# Refining a minibinder against an insect Ig-like domain

The target was an immunoglobulin-like domain from a protein of Neoptera, a large group of winged insects. The binding site spanned several strands and their neighbouring loops, and the binder was a helical protein of 74 residues. All structures and binding changes here were computed, and none was measured in a laboratory.

Target sequence: MDFLCFRVTDPPEITLKPKSQQVLNGSVVAFYCAARGDPNPSLYWRKNGKRVSENASRYKLMNFTQPGISLLKIEPVRLQRDNATYECIAENGVGDPVSVEATLTVIEGKSLA

Starting binder: MSEEELIELLKRKFRRILKKVKSKEDVEDAQYEMAQQLVILLSKVKDNPSIKKKLIKAFEEALEKAEKKAEKLQ

The predicted pose of the binder on its target:
Amino acid sequence: MDFLCFRVTDPPEITLKPKSQQVLNGSVVAFYCAARGDPNPSLYWRKNGKRVSENASRYKLMNFTQPGISLLKIEPVRLQRDNATYECIAENGVGDPVSVEATLTVIEGKSLA
Amino acid sequence: MSEEELIELLKRKFRRILKKVKSKEDVEDAQYEMAQQLVILLSKVKDNPSIKKKLIKAFEEALEKAEKKAEKLQ
């Protein structure tokens, strides 16, 4: 009998990746990320390498009862300012954190019609 | 539109999305599509925590259904 019988731990694994998006100025955008692991991972976001805070205007982290999911909402997106690489990071204290990136490109609404 | 009608509208969208799932690859696309539908509807609901909480719960239930469907698609 070895240690696996008592406590199983697994490093985090991202199971649903955020998707890169091109959207119109003024739109509402979501980045969705899911991960699993044991213990259940904590997820957070970075924008161009800086951790996203819910205190930042227009950025909301949605609260869920299920562990291992995170949704970053940007409402509304603004031209240039929100053009960025957004990174979902999952960590649970087992092994190294894991991450996946997605880009947001905000464009003008009428130049392509 | 009443609170209950909004919740049922979202659940109907989720059922339609889940119907399209025929493989494990479809499950991830469905989960993301359901997340997009949630966010769109949340953006239209004013600051009403009761409605938002119920919409989020409906989404979490749909995620569970998607995971269970994925297990059967082995």

In the starting model, the binder's second helix lay across target Leu16, Lys19, Tyr32, Met62 and Leu71, while its third helix met the target loop from Phe64 to Gln66. Both chains had a tyrosine at position 32. Each round made replacements in the working design, the best binder so far, and was compared with it.

## Round 1: tyrosine 32 and phenylalanine 59 to tryptophan

The predicted result of replacing binder tyrosine 32 and phenylalanine 59 with tryptophan was a setback. Binder Tyr32 had rested against target Pro18, Lys19 and Tyr32, with hydrogen bonds to Gln21 and the Ala30 backbone. Binder Phe59 had touched target Tyr32 and Phe64. The variant could not be placed reliably, perhaps because of the added bulk, and was dropped.

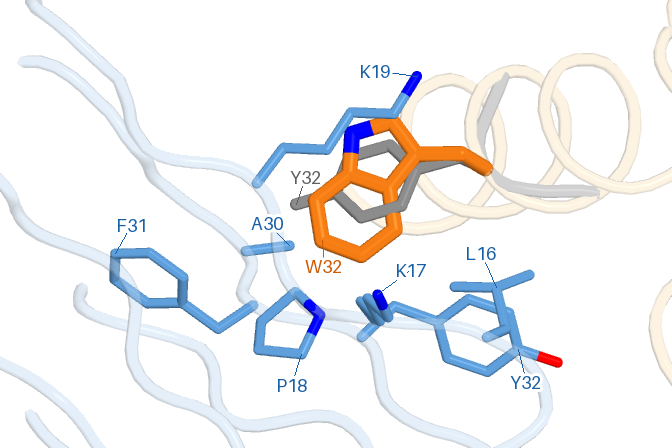
Tyrosine 32 to tryptophan, overlaid on the earlier pose near target Pro18, Lys19 and Tyr32, with the old side chain gray, the new one orange and target residues blue. Throughout, dashed lines are the polar contacts of just the one model drawn; only those that persist from model to model count as bonds in the text.

## Round 2: glutamate 60 to glutamine

With glutamate 60 changed to glutamine, predicted binding stayed about level. Binder Glu60, in the third helix, had hydrogen-bonded to target Thr65 and Gln66. The variant docked differently, with Gln60 bonding to target Thr15 instead, so the tie did not show that the two side chains were interchangeable. Glutamate stayed.

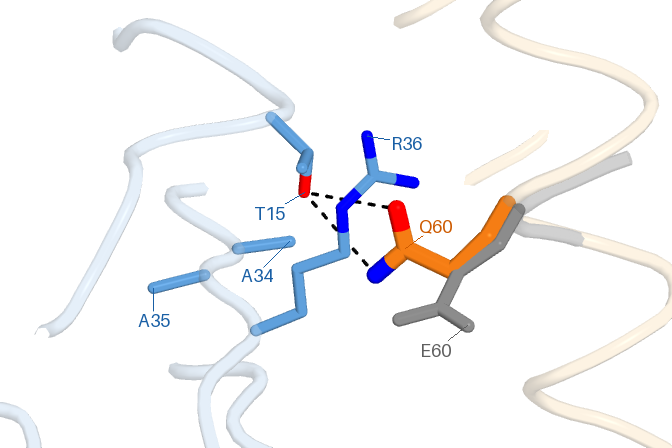
Glutamate 60 to glutamine near target Thr15 and Arg36, with the old binder overlaid on the new pose.

## Round 3: leucine 42 to aspartate

Replacing leucine 42 with aspartate raised predicted affinity greatly. Binder Leu42, in the second helix, had leaned on target Met62. Aspartate kept that contact and added salt bridges to target Lys60 and Lys73, probably supplying a charge partner that leucine could not offer. Binder Ala35 also gained contact with target Leu71, Leu38 with target Met62, and Gln36 with the target Val28 backbone. This became the working design.

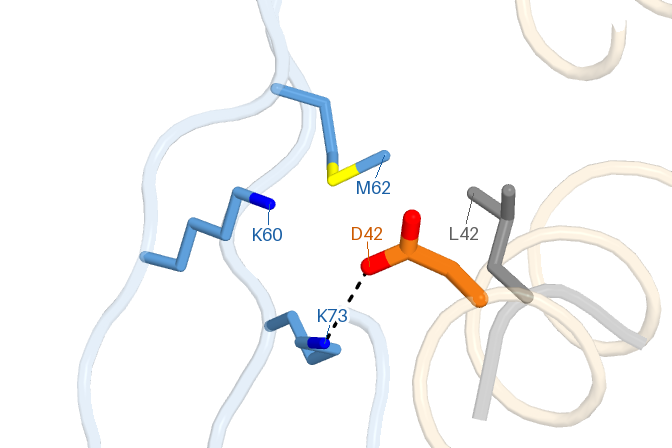
Leucine 42 to aspartate beside target Lys60, Met62 and Lys73.

## Round 4: valine 39 to tryptophan

Changing valine 39 to tryptophan appeared to leave modelled affinity far lower. Binder Val39 had nestled among target Val28, Ala30, Leu71 and Lys73. With tryptophan, no dependable binding arrangement emerged, suggesting that a spot suited to a compact side chain could not take a double ring. Valine was retained.

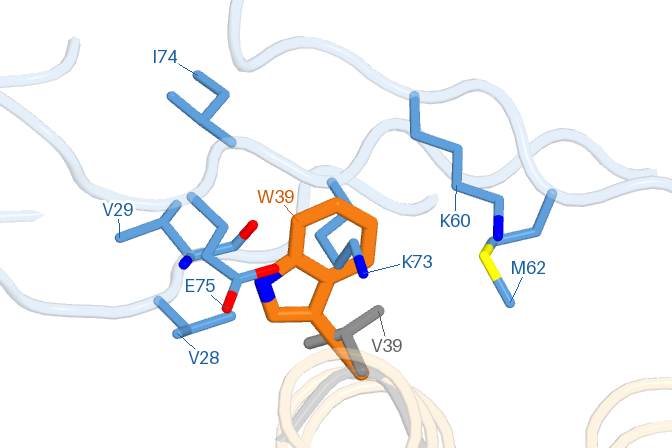
Valine 39 to tryptophan, overlaid on the earlier pose near target Val28, Met62 and Lys73.

## Round 5: tyrosine 32 to phenylalanine

According to the prediction, the tyrosine 32 to phenylalanine variant bound worse than the working design. Binder Tyr32 had by now made broad contact around target Pro18 and hydrogen-bonded to the backbone of Lys19, Ala30 and Tyr32. Phenylalanine, which lacks the hydroxyl, lost those bonds and touched only target Lys19 and Gln21. Exposed backbone here seemed to favor a ring with a polar group, and tyrosine stayed.

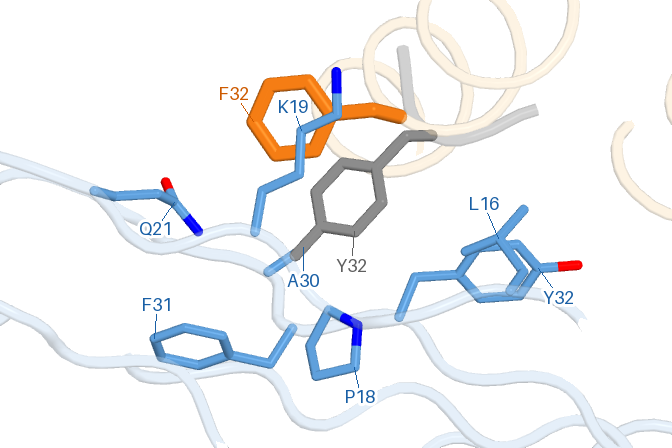
Tyrosine 32 to phenylalanine among target Pro18, Lys19, Gln21 and Ala30.

## Round 6: serine 43 to asparagine

Serine 43 to asparagine was a large setback for predicted binding. Binder Ser43 had sat against target Val28 and Glu75, whereas asparagine only grazed them and Lys73. Binder Gln36 also lost its hydrogen bonds to the target Val28 and Ala30 backbone. The larger side chain may have kept the helix from settling closely, and it was discarded.

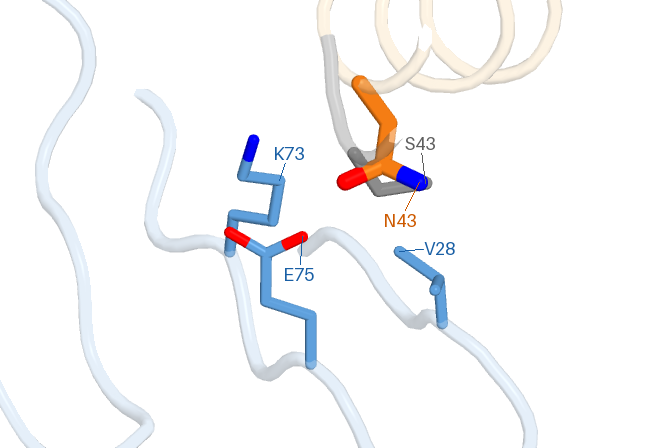
Serine 43 to asparagine near target Val28, Lys73 and Glu75.

## Round 7: glutamate 60 to arginine

When glutamate 60 became arginine, computed binding fell sharply. Binder Glu60 had hydrogen-bonded to the target Thr65 side chain and the backbone of Thr65 and Gln66, while the variant found no trustworthy placement. Since glutamine had also failed to preserve the pose, the carboxylate probably helped locate the binder on this loop. It was kept.

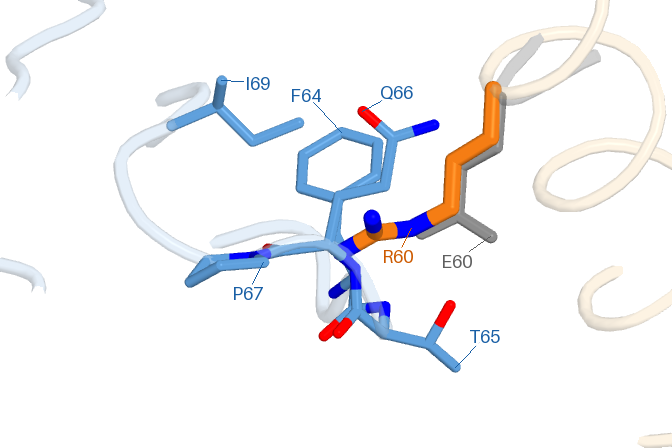
Glutamate 60 to arginine, overlaid on the earlier pose beside target Phe64, Thr65 and Gln66.

## Round 8: valine 27 to leucine

As a result of changing valine 27 to leucine, predicted affinity decreased. Neither side chain at this second-helix position touched the target consistently, although binder Tyr32 lost contact with target Phe31, and binder Ala35 with target Leu71. The contacts did not explain how the effect arose. Valine remained.

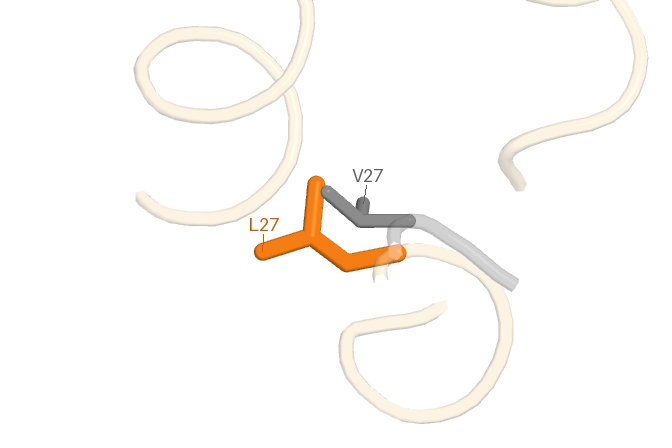
Valine 27 to leucine, with no target residue close enough to be drawn.

## Round 9: leucine 38 to asparagine, phenylalanine 59 to leucine

Changing leucine 38 to asparagine and phenylalanine 59 to leucine seemed to leave predicted affinity much lower. Binder Leu38 had covered target Met62 and Phe64, but polar asparagine made no lasting contact. Binder Leu59 kept target Phe64 and lost target Tyr32. Poorer coverage of this hydrophobic surface was a plausible cause, though the two effects could not be separated. Both were dropped.

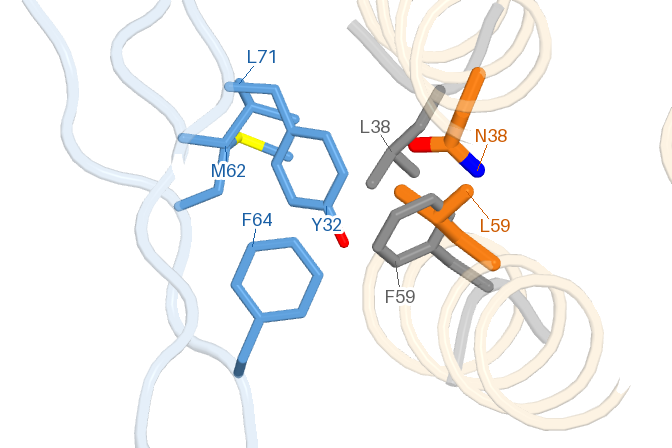
Leucine 38 to asparagine and phenylalanine 59 to leucine near target Tyr32, Met62 and Phe64.

## Round 10: isoleucine 7 to valine, glutamate 28 to proline

The variant with isoleucine 7 changed to valine and glutamate 28 to proline was predicted to bind better than the working design. Binder position 7, in the first helix, made no steady target contact either way. Binder Glu28 had only brushed target Thr15 and Leu16, whereas proline settled against Leu16 as binder Gln31 let go of it. A nonpolar ring may have suited that leucine, but neither replacement was tested alone. Both were carried forward.

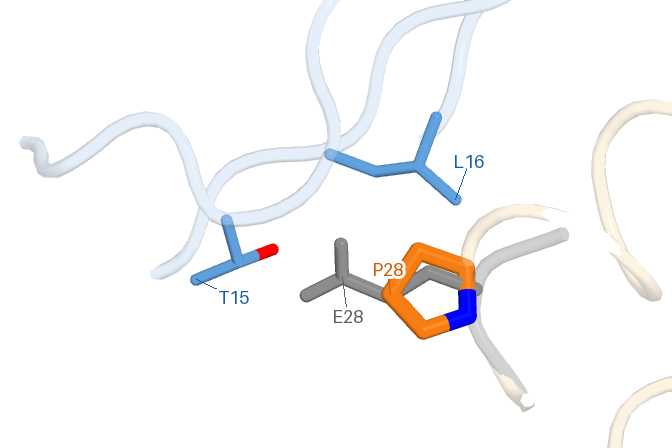
Glutamate 28 to proline beside target Thr15 and Leu16.

## Round 11: tyrosine 32 to leucine, alanine 35 to valine

Together, tyrosine 32 to leucine and alanine 35 to valine were a major predicted setback. Binder Leu32 touched only target Tyr32 and had none of tyrosine's backbone hydrogen bonds. Binder Val35 met target Tyr32 and Leu71, as alanine had, but binder Pro28 and Val39 each lost a contact. The missing polar ring, the added bulk at 35, or both could have been responsible. Neither was kept.

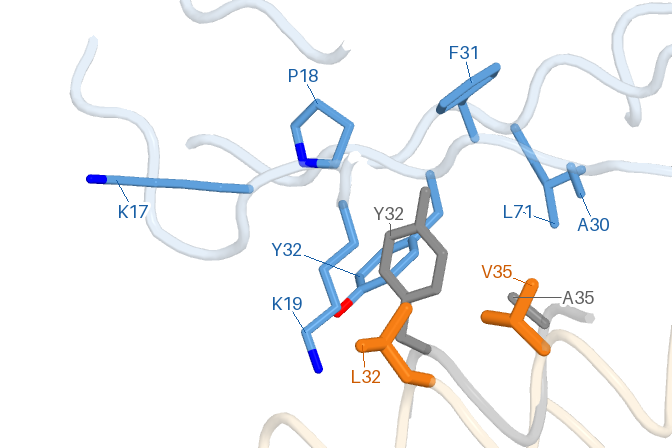
Tyrosine 32 to leucine and alanine 35 to valine near target Pro18, Tyr32 and Leu71.

## Round 12: phenylalanine 59 to isoleucine

With phenylalanine 59 changed to isoleucine, modelled binding essentially stayed put. Binder Ile59 kept target Phe64 but lost target Tyr32, which binder Leu63 picked up. An aromatic ring therefore seemed dispensable here, hinting that asparagine had been the costlier change in round 9. With no clear gain, phenylalanine stayed.

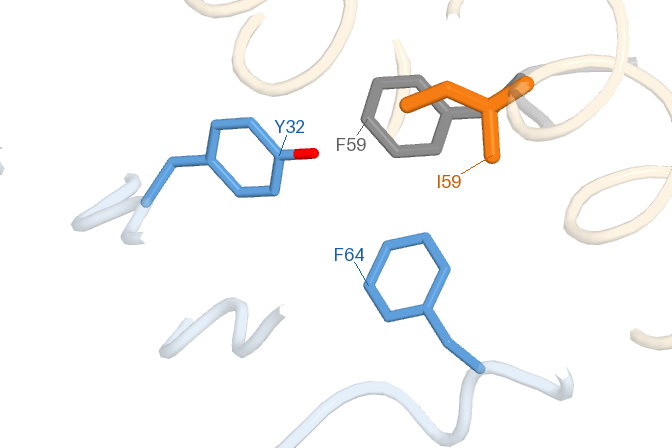
Phenylalanine 59 to isoleucine beside target Tyr32 and Phe64.

## Round 13: leucine 38 to methionine, aspartate 42 to lysine

After leucine 38 became methionine and aspartate 42 became lysine, predicted affinity dropped steeply. Binder Met38 preserved the contacts with target Met62 and Phe64. Binder Lys42 still touched Met62, but put a positive charge beside target Lys73 where a salt bridge had been. Repulsion was the likelier cause, in keeping with round 3, although methionine could not be cleared. The pair was discarded.

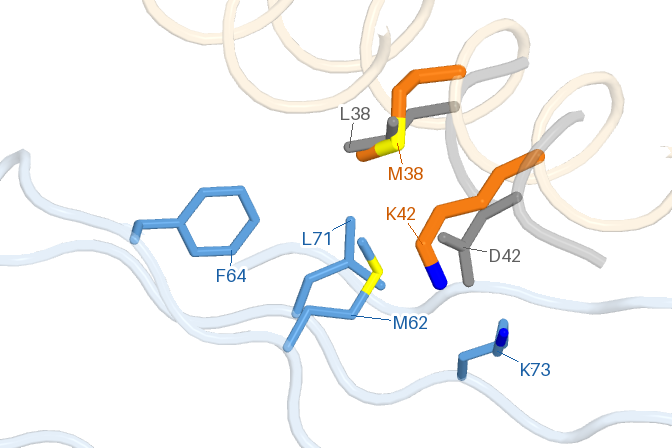
Leucine 38 to methionine and aspartate 42 to lysine near target Met62, Phe64 and Lys73.

## Round 14: phenylalanine 59 to tryptophan, leucine 63 to phenylalanine

Changing phenylalanine 59 to tryptophan and leucine 63 to phenylalanine appeared to weaken computed binding greatly. Binder Trp59 kept target Phe64 and traded Tyr32 for Ile69. Binder Phe63 reached target Ala34 and Ile69, where leucine had made only glancing contacts. However, binder Tyr32 lost its hydrogen bonds to the backbone of target Ala30 and Tyr32, so the larger rings may have shifted the neighbouring helix. Both were dropped.

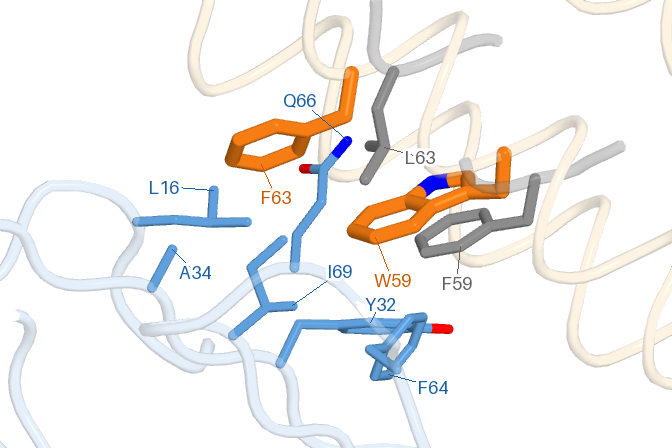
Phenylalanine 59 to tryptophan and leucine 63 to phenylalanine near target Ala34, Phe64 and Ile69.

## Round 15: alanine 35 to isoleucine, phenylalanine 59 to tryptophan

The variant with alanine 35 changed to isoleucine and phenylalanine 59 to tryptophan was predicted to bind far worse than the working design. Both binder positions kept their partners, and Trp59 added target Ile69. Yet binder Pro28 left target Leu16, and binder Tyr32 lost target Pro18 and its bond to the Lys19 backbone. Extra bulk at either position may have propped the helix away. Neither replacement was kept.

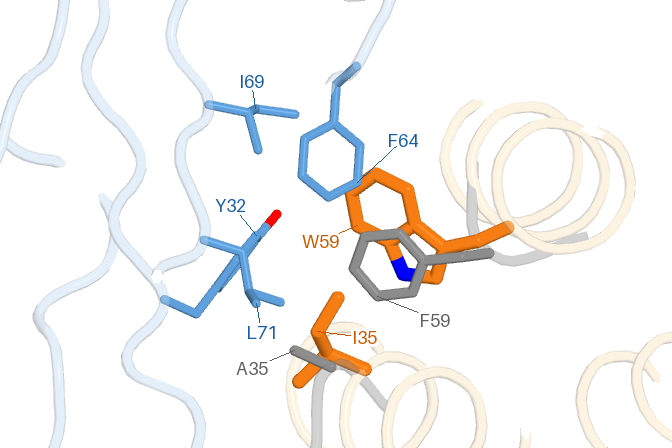
Alanine 35 to isoleucine and phenylalanine 59 to tryptophan near target Tyr32, Phe64, Ile69 and Leu71.

## Round 16: glutamine 31 to isoleucine, tyrosine 32 to histidine

In the prediction, glutamine 31 to isoleucine with tyrosine 32 to histidine was an improvement. Binder Ile31 pressed against target Leu16 and Tyr32, which glutamine had only skimmed. Binder His32 kept target Leu16, Pro18 and Lys19, and exchanged tyrosine's hydrogen bonds for one to the Lys17 backbone. Binder Ser43 also gained a bond to target Glu75. The pair may have divided the work between hydrophobic packing and polar contact, though their shares were unknown. Both were kept.

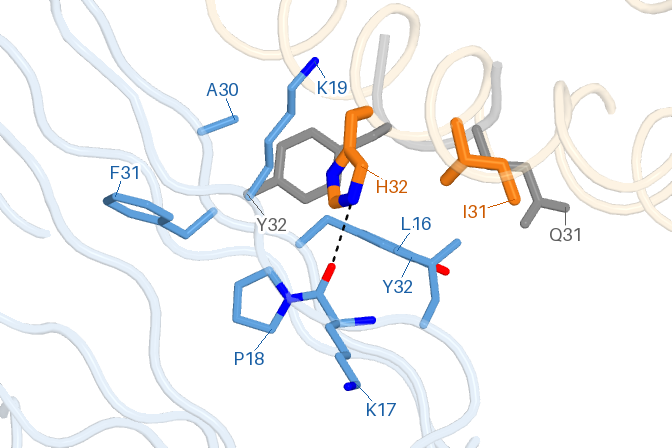
Glutamine 31 to isoleucine and tyrosine 32 to histidine among target Leu16, Lys17, Pro18 and Tyr32.

## The final design

The round 16 variant was the best overall, with a confidently modelled interface and far better predicted binding than the start. It carried Val7, Pro28, Ile31, His32 and Asp42.

Final binder: MSEEELVELLKRKFRRILKKVKSKEDVPDAIHEMAQQLVILDSKVKDNPSIKKKLIKAFEEALEKAEKKAEKLQ

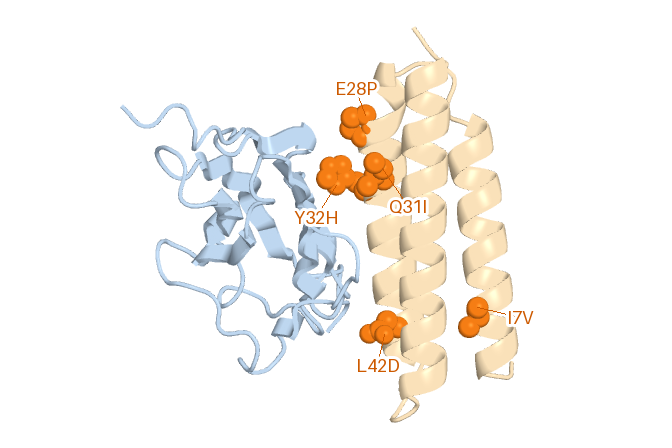
The final complex, with the target pale blue, the binder pale orange and the side chains that differ from the start as orange spheres.

## What this target wanted from a binder

The predictions favored a negative charge at binder position 42, beside target Lys73, which gave the only large gain. They also favored a modestly sized polar ring at 32, tyrosine or histidine paired with Ile31, able to hydrogen-bond to the target backbone. Binder Glu60 appeared to secure the target Thr65 loop, while binder Asp29 paired with target Lys19 and binder Gln36 bonded to the backbone of target Val28 and Ala30.

Between these polar contacts, the models favored hydrophobic side chains: binder Pro28 and Ile31 over target Leu16, binder Leu38 over target Met62 and Phe64, and phenylalanine or isoleucine at 59 against target Phe64. Small residues were preferred at binder Ala35, Val39 and Ser43.

The predictions argued against tryptophan at 39, asparagine at 43, arginine at 60, a purely nonpolar residue at 32 and leucine at 27. Lysine at 42, asparagine at 38, larger residues at 35 or 63, and tryptophan at 32 or 59 also looked unfavorable, though these were tested only in pairs.